Mutating a nanobody against a Chromobacterium violaceum esterase

The target was a predicted esterase of the alpha/beta hydrolase fold from Chromobacterium violaceum.

Target sequence, possibly one domain of the protein: MIAHSLGCIAVAHYAQCRPDRIAGALLVAPADVERAFVPAELMNFAPVPRHPLPFPSKIVASSNDPFCKTARAARLAGYWQAPITWLQHAGHINADSGHQQWEEGWPLLRQLAWRAQRHLESRTVASATG

Starting nanobody (VHH), numbered sequentially rather than by an antibody scheme: QVQLVESGGGVVQAGGSLRLSCAASGSDFFPLVMAWYRQAPGNVRRLVAAIGFTGRYTNYEDSVRGRFTISRDNAENTVSLQMNSLKPEDTAIYYCNVITFDPDSGSVVPSWGQGTQVTVSS

This is the structural model for those sequences.
Amino acid sequence: MIAHSLGCIAVAHYAQCRPDRIAGALLVAPADVERAFVPAELMNFAPVPRHPLPFPSKIVASSNDPFCKTARAARLAGYWQAPITWLQHAGHINADSGHQQWEEGWPLLRQLAWRAQRHLESRTVASATG
Amino acid sequence: QVQLVESGGGVVQAGGSLRLSCAASGSDFFPLVMAWYRQAPGNVRRLVAAIGFTGRYTNYEDSVRGRFTISRDNAENTVSLQMNSLKPEDTAIYYCNVITFDPDSGSVVPSWGQGTQVTVSS
């Protein structure tokens, strides 16, 4: 699964209810819904889950993202136990920042898919031995 | 595709009450934020009230705070708006809004109801 911006927060919330529906997640440019002066409509997504995600995950974060400071992205990575890959000066990693055809994203997605398959195999072996 | 079915609109005298309801249905969707908006003639659609997934955080337009109560039932995927002490300025088309998470695409997507008329006479 690939999620972007607010979708990253949605994945974290959804995982609390349906951890079985996601084998792995690439979380691109997560939005900081707990930052100062966030619009009131975004407060409904807070508090963000502060637990490890129950599936393999990776955050891709930008050093100059206007919606999430680097320290905040690192904090999310710690909560979710999701390793960060940093892009320098990539903005919000969207079409406006020139990432609609993001060639460097494919290797990251393949790496995550490999980890997700191993995670699913581990889950199946644990059930069989249990 | 999420489908929204609104009910509870109508005509009521000032000081009266109405309860709006909106049921969301669809396959494999997750309603993160549910909300009511309203639009009076000649104006833009404006937020009236919103409620987050857990029901713990709510947000109200200042003019309705203390008079309107938003609630949600996650078992039925239903959002309701209890409207008390209604005033003529509450007259508008009220729209249900649901912001869903699509686990297949990983996207957050808004969906809108058709709208229900609320008319408050003096």
């Amino acid at each position: 699964m690939i999620a972007h911006s607010l979708g990253c927060i949605a994945v974290a919330h959804y995982a609390q209810c349906r951890p079985d529906r996601i084998a792995g997640a690439l979380l691109v440019a997560p939005a900081d819904v707990e930052r100062a002066f966030v619009p009131a409509e975004l407060m409904n997504f807070a508090p963000v889950p502060r637990h490890p995600l129950p599936f393999p995950s990776k955050i891709v974060a930008s050093s100059n993202d206007p919606f999430c400071k680097t320290a905040r992205a690192a904090r999310l990575a710690g909560y979710w136990q999701a390793p960060i890959t940093w892009l320098q000066h990539a903005g919000h990693i969207n079409a406006d920042s020139g990432h609609q055809q993001w060639e460097e994203g494919w290797p990251l997605l393949r790496q995550l898919a490999w980890r997700a398959q191993r995670h699913l195999e581990s889950r199946t072996v644990a059930s069989a031995t249990g | 595709q999420v489908q929204l079915v609104e009910s509870g609109g109508g005509v009521v005298q000032a000081g009266g009450s109405l309860r709006l309801s909106c049921a969301a249905s669809g396959s494999d969707f997750f309603p993160l934020v549910m909300a009511w908006y309203r639009q009076a003639p000649g104006n833009v659609r404006r937020l009236v009230a919103a409620i987050g997934f857990t029901g713990r955080y709510t947000n109200y337009e200042d003019s309705v705070r203390g008079r309107f109560t938003i609630s949600r039932d996650n078992a039925e995927n239903t959002v309701s708006l209890q409207m008390n002490s209604l005033k003529p300025e509450d007259t508008a088309i009220y729209y249900c809004n649901v912001i869903t998470f699509d686990p297949d695409s990983g996207s957050v997507v808004p969906s809108w109801g058709q709208g229900t008329q609320v008319t408050v006479s003096s």

All structures and outcomes here were computational predictions, and none was measured in an experiment.

The first variant, F101Y in CDR3, was about as good a predicted binder as the starting sequence, which remained the parent. Tyrosine lay against target M1, A10, V11 and Y14 just as phenylalanine had, although binder L32 lost contact with target F45. This largely nonpolar patch seemed to accept either ring and gain nothing from the hydroxyl.

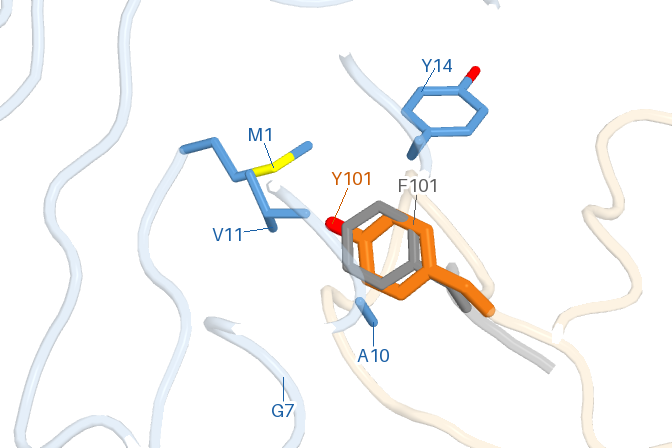
F101Y with target M1, G7, A10, V11 and Y14; in the close-ups, old side chains are gray, new ones orange and target residues blue. Here and below, any dashes link polar atoms that lie close in one sampled model; a bond that most other predictions lack is treated as absent in the text.

G52I+Y57R, both in CDR2, gave a far better predicted binder. Glycine 52 had only grazed target N44, whereas isoleucine supplied a side chain that rested against target H13. Tyrosine 57 had leaned on target A46 and P47; arginine kept the P47 contact and hydrogen-bonded to the backbone of A46. Binder N59 also gained a hydrogen bond to target N44. Both the added packing and the polar contacts could have helped, and neither mutation was tested alone. This variant became the parent sequence.

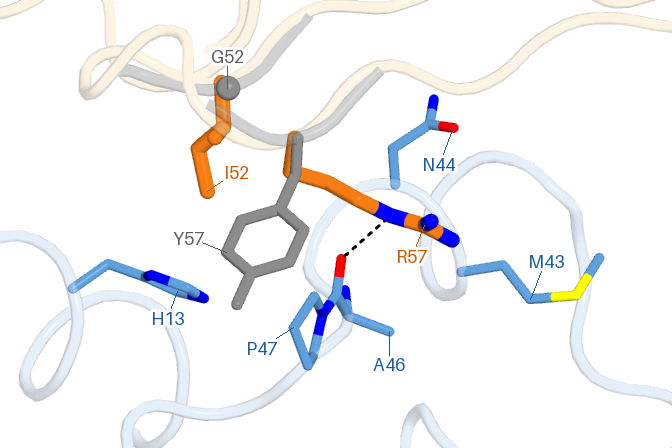
G52I+Y57R, with the old binder laid onto the new pose, beside target H13, M43, N44, A46 and P47.

With F30Y in CDR1, the nanobody was neither a better nor a poorer predicted binder, and the mutation was not kept. Either ring sat against target Y14 and C17, while binder L32 lost its contact with target H13 in the variant. As at position 101, adding a hydroxyl brought no evident benefit.

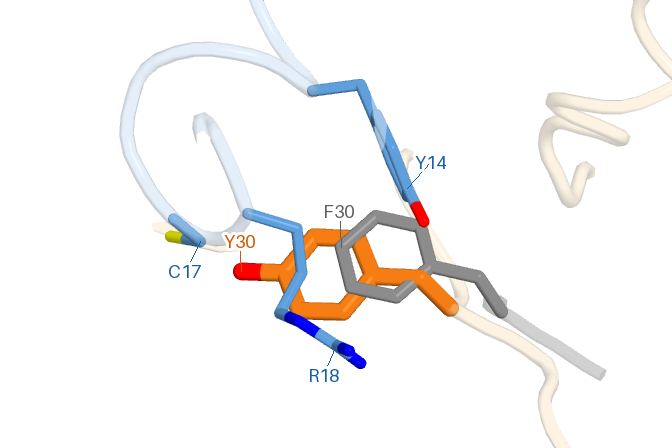
F30Y with target Y14, C17 and R18.

F30S+F101W, spanning CDR1 and CDR3, made a far poorer predicted binder and was dropped. In the parent sequence, F30 met target Y14 and C17, and F101 covered target M1, A10, V11 and Y14. The variant could not be placed reliably on the target, so its contacts were unknown. Serine removed one ring and tryptophan enlarged the other, making lost packing, crowding or both plausible causes.

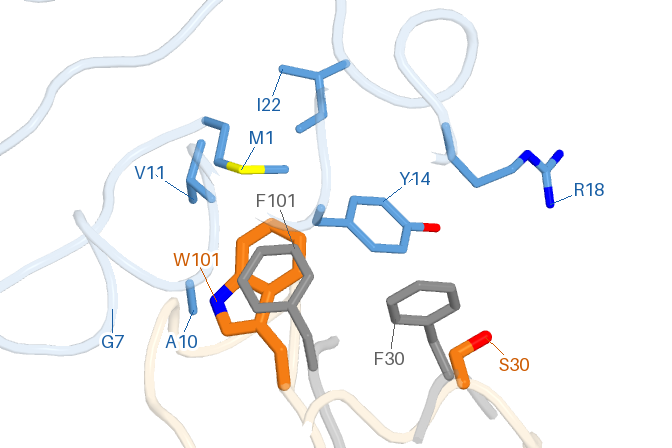
F30S+F101W with target M1, G7, A10, V11, Y14, R18 and I22.

The CDR1 pair F30Y+L32V produced a poorer predicted binder. Tyrosine 30 kept target Y14 but traded C17 for R18 and R21, touching and hydrogen-bonding to both arginines. Leucine 32 had reached target A10, H13 and F45, whereas the shorter valine missed A10. Binder V33 gained a contact with target N44. Since F30Y alone had been neutral, the shortened side chain was the likelier cause, though the two mutations may have interacted. Despite the new hydrogen bonds, the parent sequence stood.

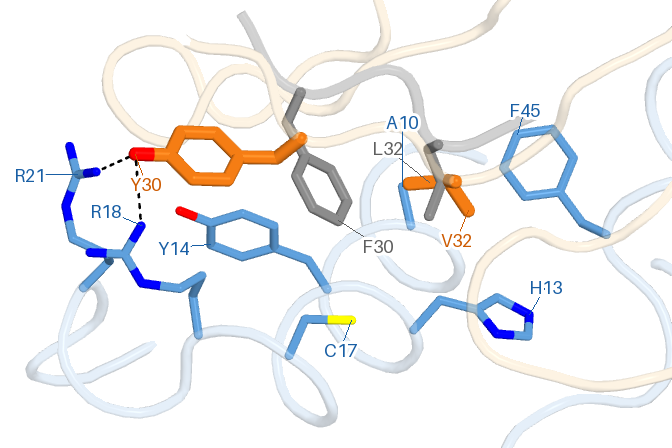
F30Y+L32V with target A10, H13, Y14, C17, R18, R21 and F45.

L32Y was a far poorer predicted binder and was set aside. Leucine had fitted among target A10, H13 and F45, but with tyrosine no dependable arrangement of the complex emerged. A long, rigid ring with a polar tip may have been too much for a space that suited a branched aliphatic side chain.

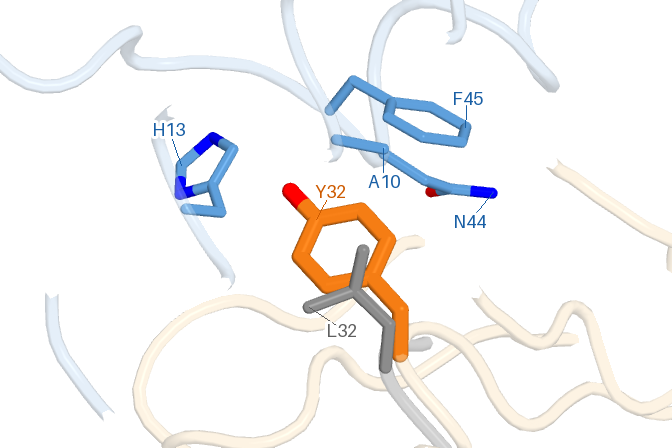
L32Y with target A10, H13, N44 and F45.

A50L, in CDR2, yielded a much poorer predicted binder, so alanine stayed. Its methyl group had sat against target N44, and the leucine variant had no trustworthy placement. The two proteins probably approached too closely here to admit a larger side chain.

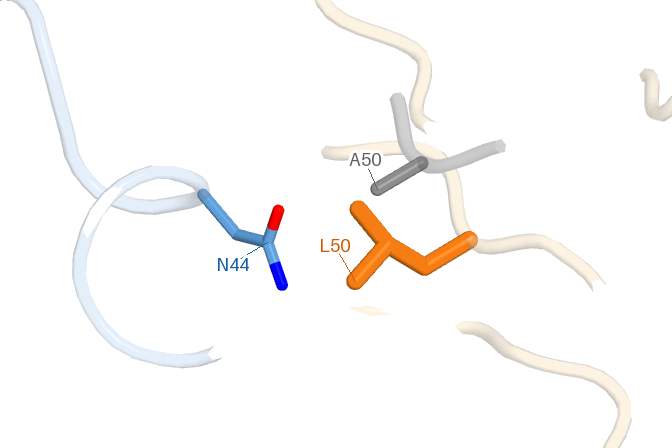
A50L with target N44.

S105T in CDR3 left predicted binding about the same and was not carried forward. Serine and threonine each just brushed target I2, so the added methyl group apparently had little to interact with.

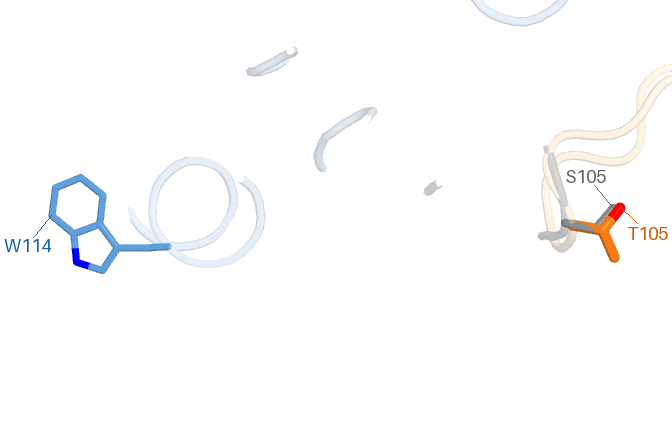
S105T with target W114.

S107T, further along CDR3, gave a predicted binder on a par with the parent sequence. Neither residue touched the target consistently, which fitted a position outside the main interface. Binder framework residue L47 gained a contact with target N44 without evident benefit, and serine was retained.

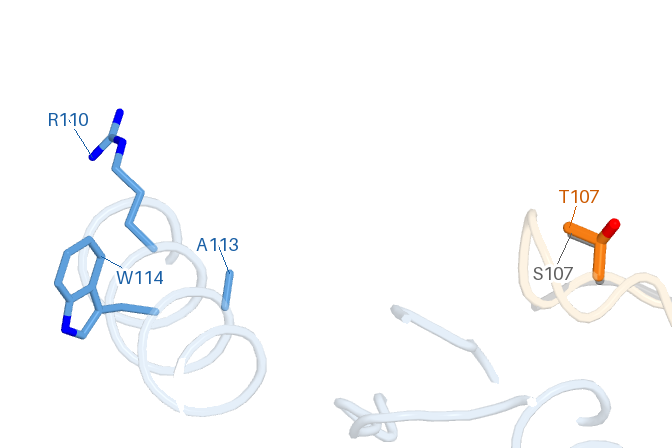
S107T with target R110, A113 and W114.

F101M made the nanobody a far poorer predicted binder and was discarded. Methionine still reached target A10, V11 and Y14 but lost M1, while binder V33 picked up target N44. Because tyrosine had been tolerated here in the starting sequence, hydrophobicity alone seemed insufficient. A flat, rigid ring probably covered this patch better than a thin, flexible chain.

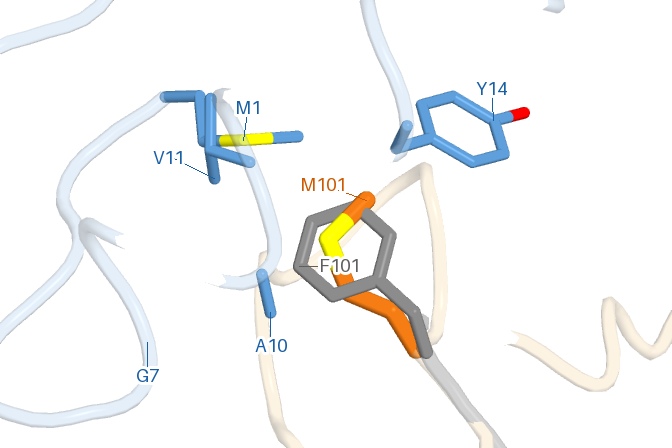
F101M with target M1, G7, A10, V11 and Y14.

The CDR3 variant F101N+S107P was a far poorer predicted binder, leaving the parent sequence in place. Its position on the target was too uncertain to assign contacts. Small, polar asparagine replaced the ring that had covered target M1, A10, V11 and Y14, a likely cost given the methionine result. Binder S107 had made no lasting contact, but proline restricts the backbone and could have distorted the loop, so the effects could not be separated.

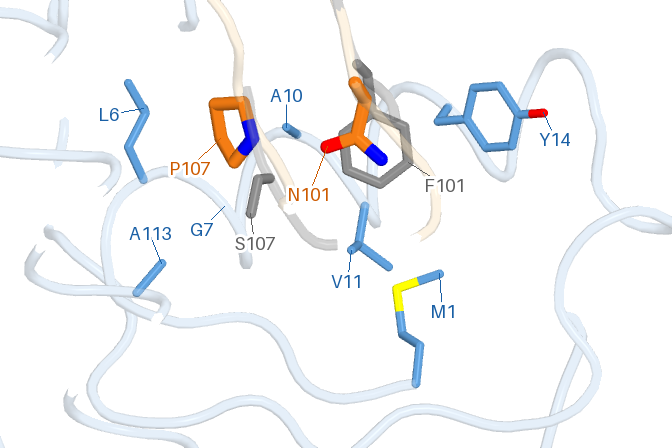
F101N+S107P, laid onto the earlier design's pose, with target M1, L6, G7, A10, V11, Y14 and A113.

L32G in CDR1 resulted in a much poorer predicted binder and was not kept. Glycine removed the side chain that had bridged target A10, H13 and F45, and the complex could no longer be modelled with confidence. Extra loop flexibility may also have hurt. Together with the tyrosine and valine variants, this suggested that the site needed something close to leucine in size and shape.

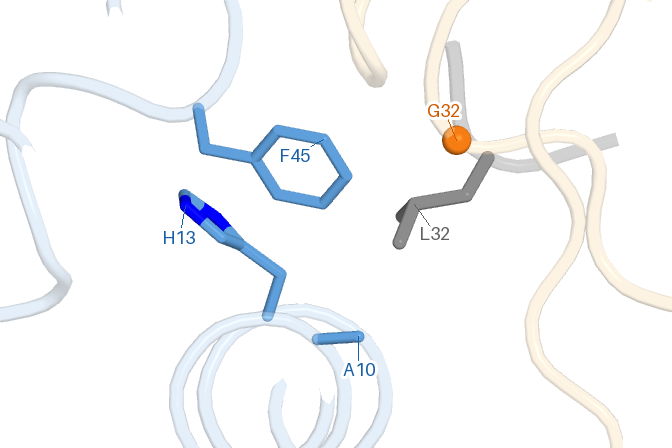
L32G with target A10, H13 and F45.

R57V in CDR2 was a better predicted binder and became the parent sequence. Arginine had touched target P47 and hydrogen-bonded to the backbone of target A46, yet valine made no persistent contact. Instead, binder R56 took over both interactions. Binder T58 also gained a hydrogen bond to the backbone of target N44, while binder N59 lost its bond to that residue. The benefit therefore seemed indirect: valine favors an extended backbone and may have positioned its neighbors better.

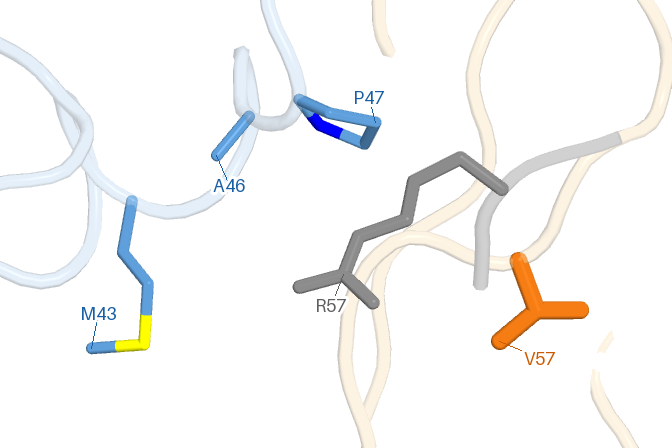
R57V with target M43, A46 and P47.

I99F, in CDR3, gave a better predicted binder. Isoleucine had touched only target F45, whereas phenylalanine kept that contact and extended to target L6 and E41. The larger ring plausibly filled space beside these helical residues, including the nonpolar stem of the glutamate. Elsewhere in the loop, binder D104 formed a salt bridge with target R21, and binder V108 met target A10. The mutation joined the parent sequence.

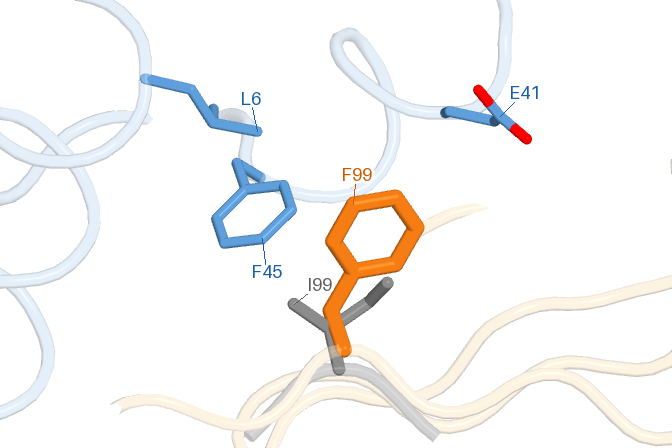
I99F with target L6, E41 and F45.

R56G+S105R, in CDR2 and CDR3, was an equally good predicted binder, or nearly so, and was not adopted. Glycine 56 gave up the contact with target P47, and arginine 105 only skimmed target I2, as serine had. Binder F30 gained target R18. Meanwhile, binder Y37 lost its hydrogen bond to target N44, binder D104 its salt bridge to target R21, and binder V108 its contact with target A10. These interactions may have contributed little, or their loss may have been offset; the contacts did not settle which.

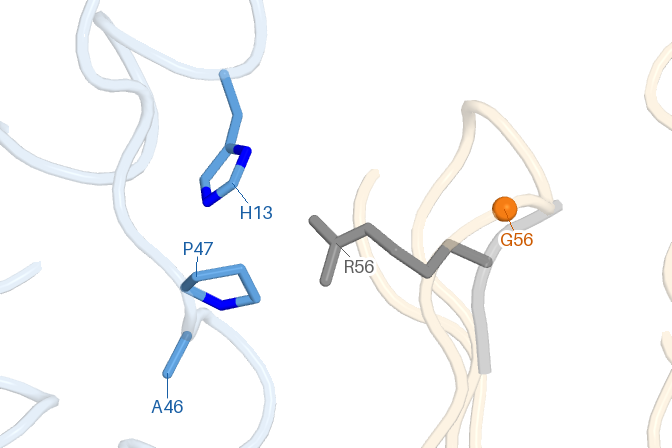
R56G with target H13, A46 and P47.

The best design overall carried G52I+Y57V+I99F, with position 57 having passed through arginine. It was a far better predicted binder than the starting nanobody, and its interface was modelled with confidence.

Final sequence: QVQLVESGGGVVQAGGSLRLSCAASGSDFFPLVMAWYRQAPGNVRRLVAAIIFTGRVTNYEDSVRGRFTISRDNAENTVSLQMNSLKPEDTAIYYCNVFTFDPDSGSVVPSWGQGTQVTVSS

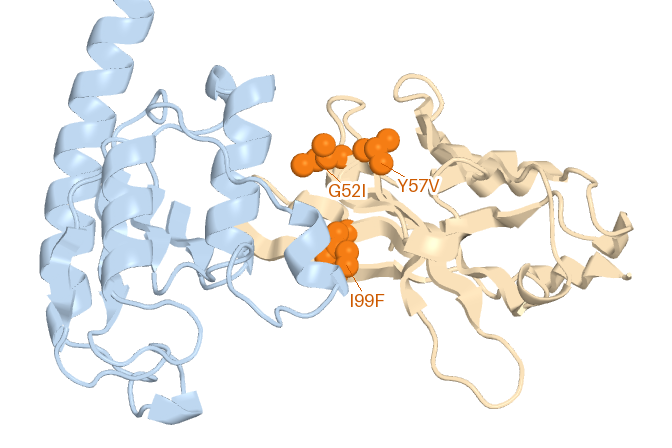
The whole final complex, with the target pale blue, the binder pale orange and the side chains that differ from the start as orange spheres.

The predictions favored a binder that covered the target's helical surface with well-fitted nonpolar side chains. Binder position 101 did best with phenylalanine or tyrosine over target M1, A10, V11 and Y14, and position 32 with leucine among target A10, H13 and F45. Phenylalanine was preferred to isoleucine at binder position 99, against target L6, E41 and F45, while position 30 accepted phenylalanine or tyrosine beside target Y14.

In CDR2, the favored combination was a small alanine at 50 against target N44, isoleucine at 52 against target H13, and valine at 57, although I52 was never tested alone. Binder Y37 and T58 added hydrogen bonds to target N44 in the final model.

The changes to avoid, by these predictions, were greatly shrinking or enlarging binder L32, giving up the ring at 101, and adding bulk at 50. Threonine at the peripheral positions 105 and 107 offered nothing, and extra hydrogen bonds did not guarantee a better predicted binder when nonpolar packing was lost with them.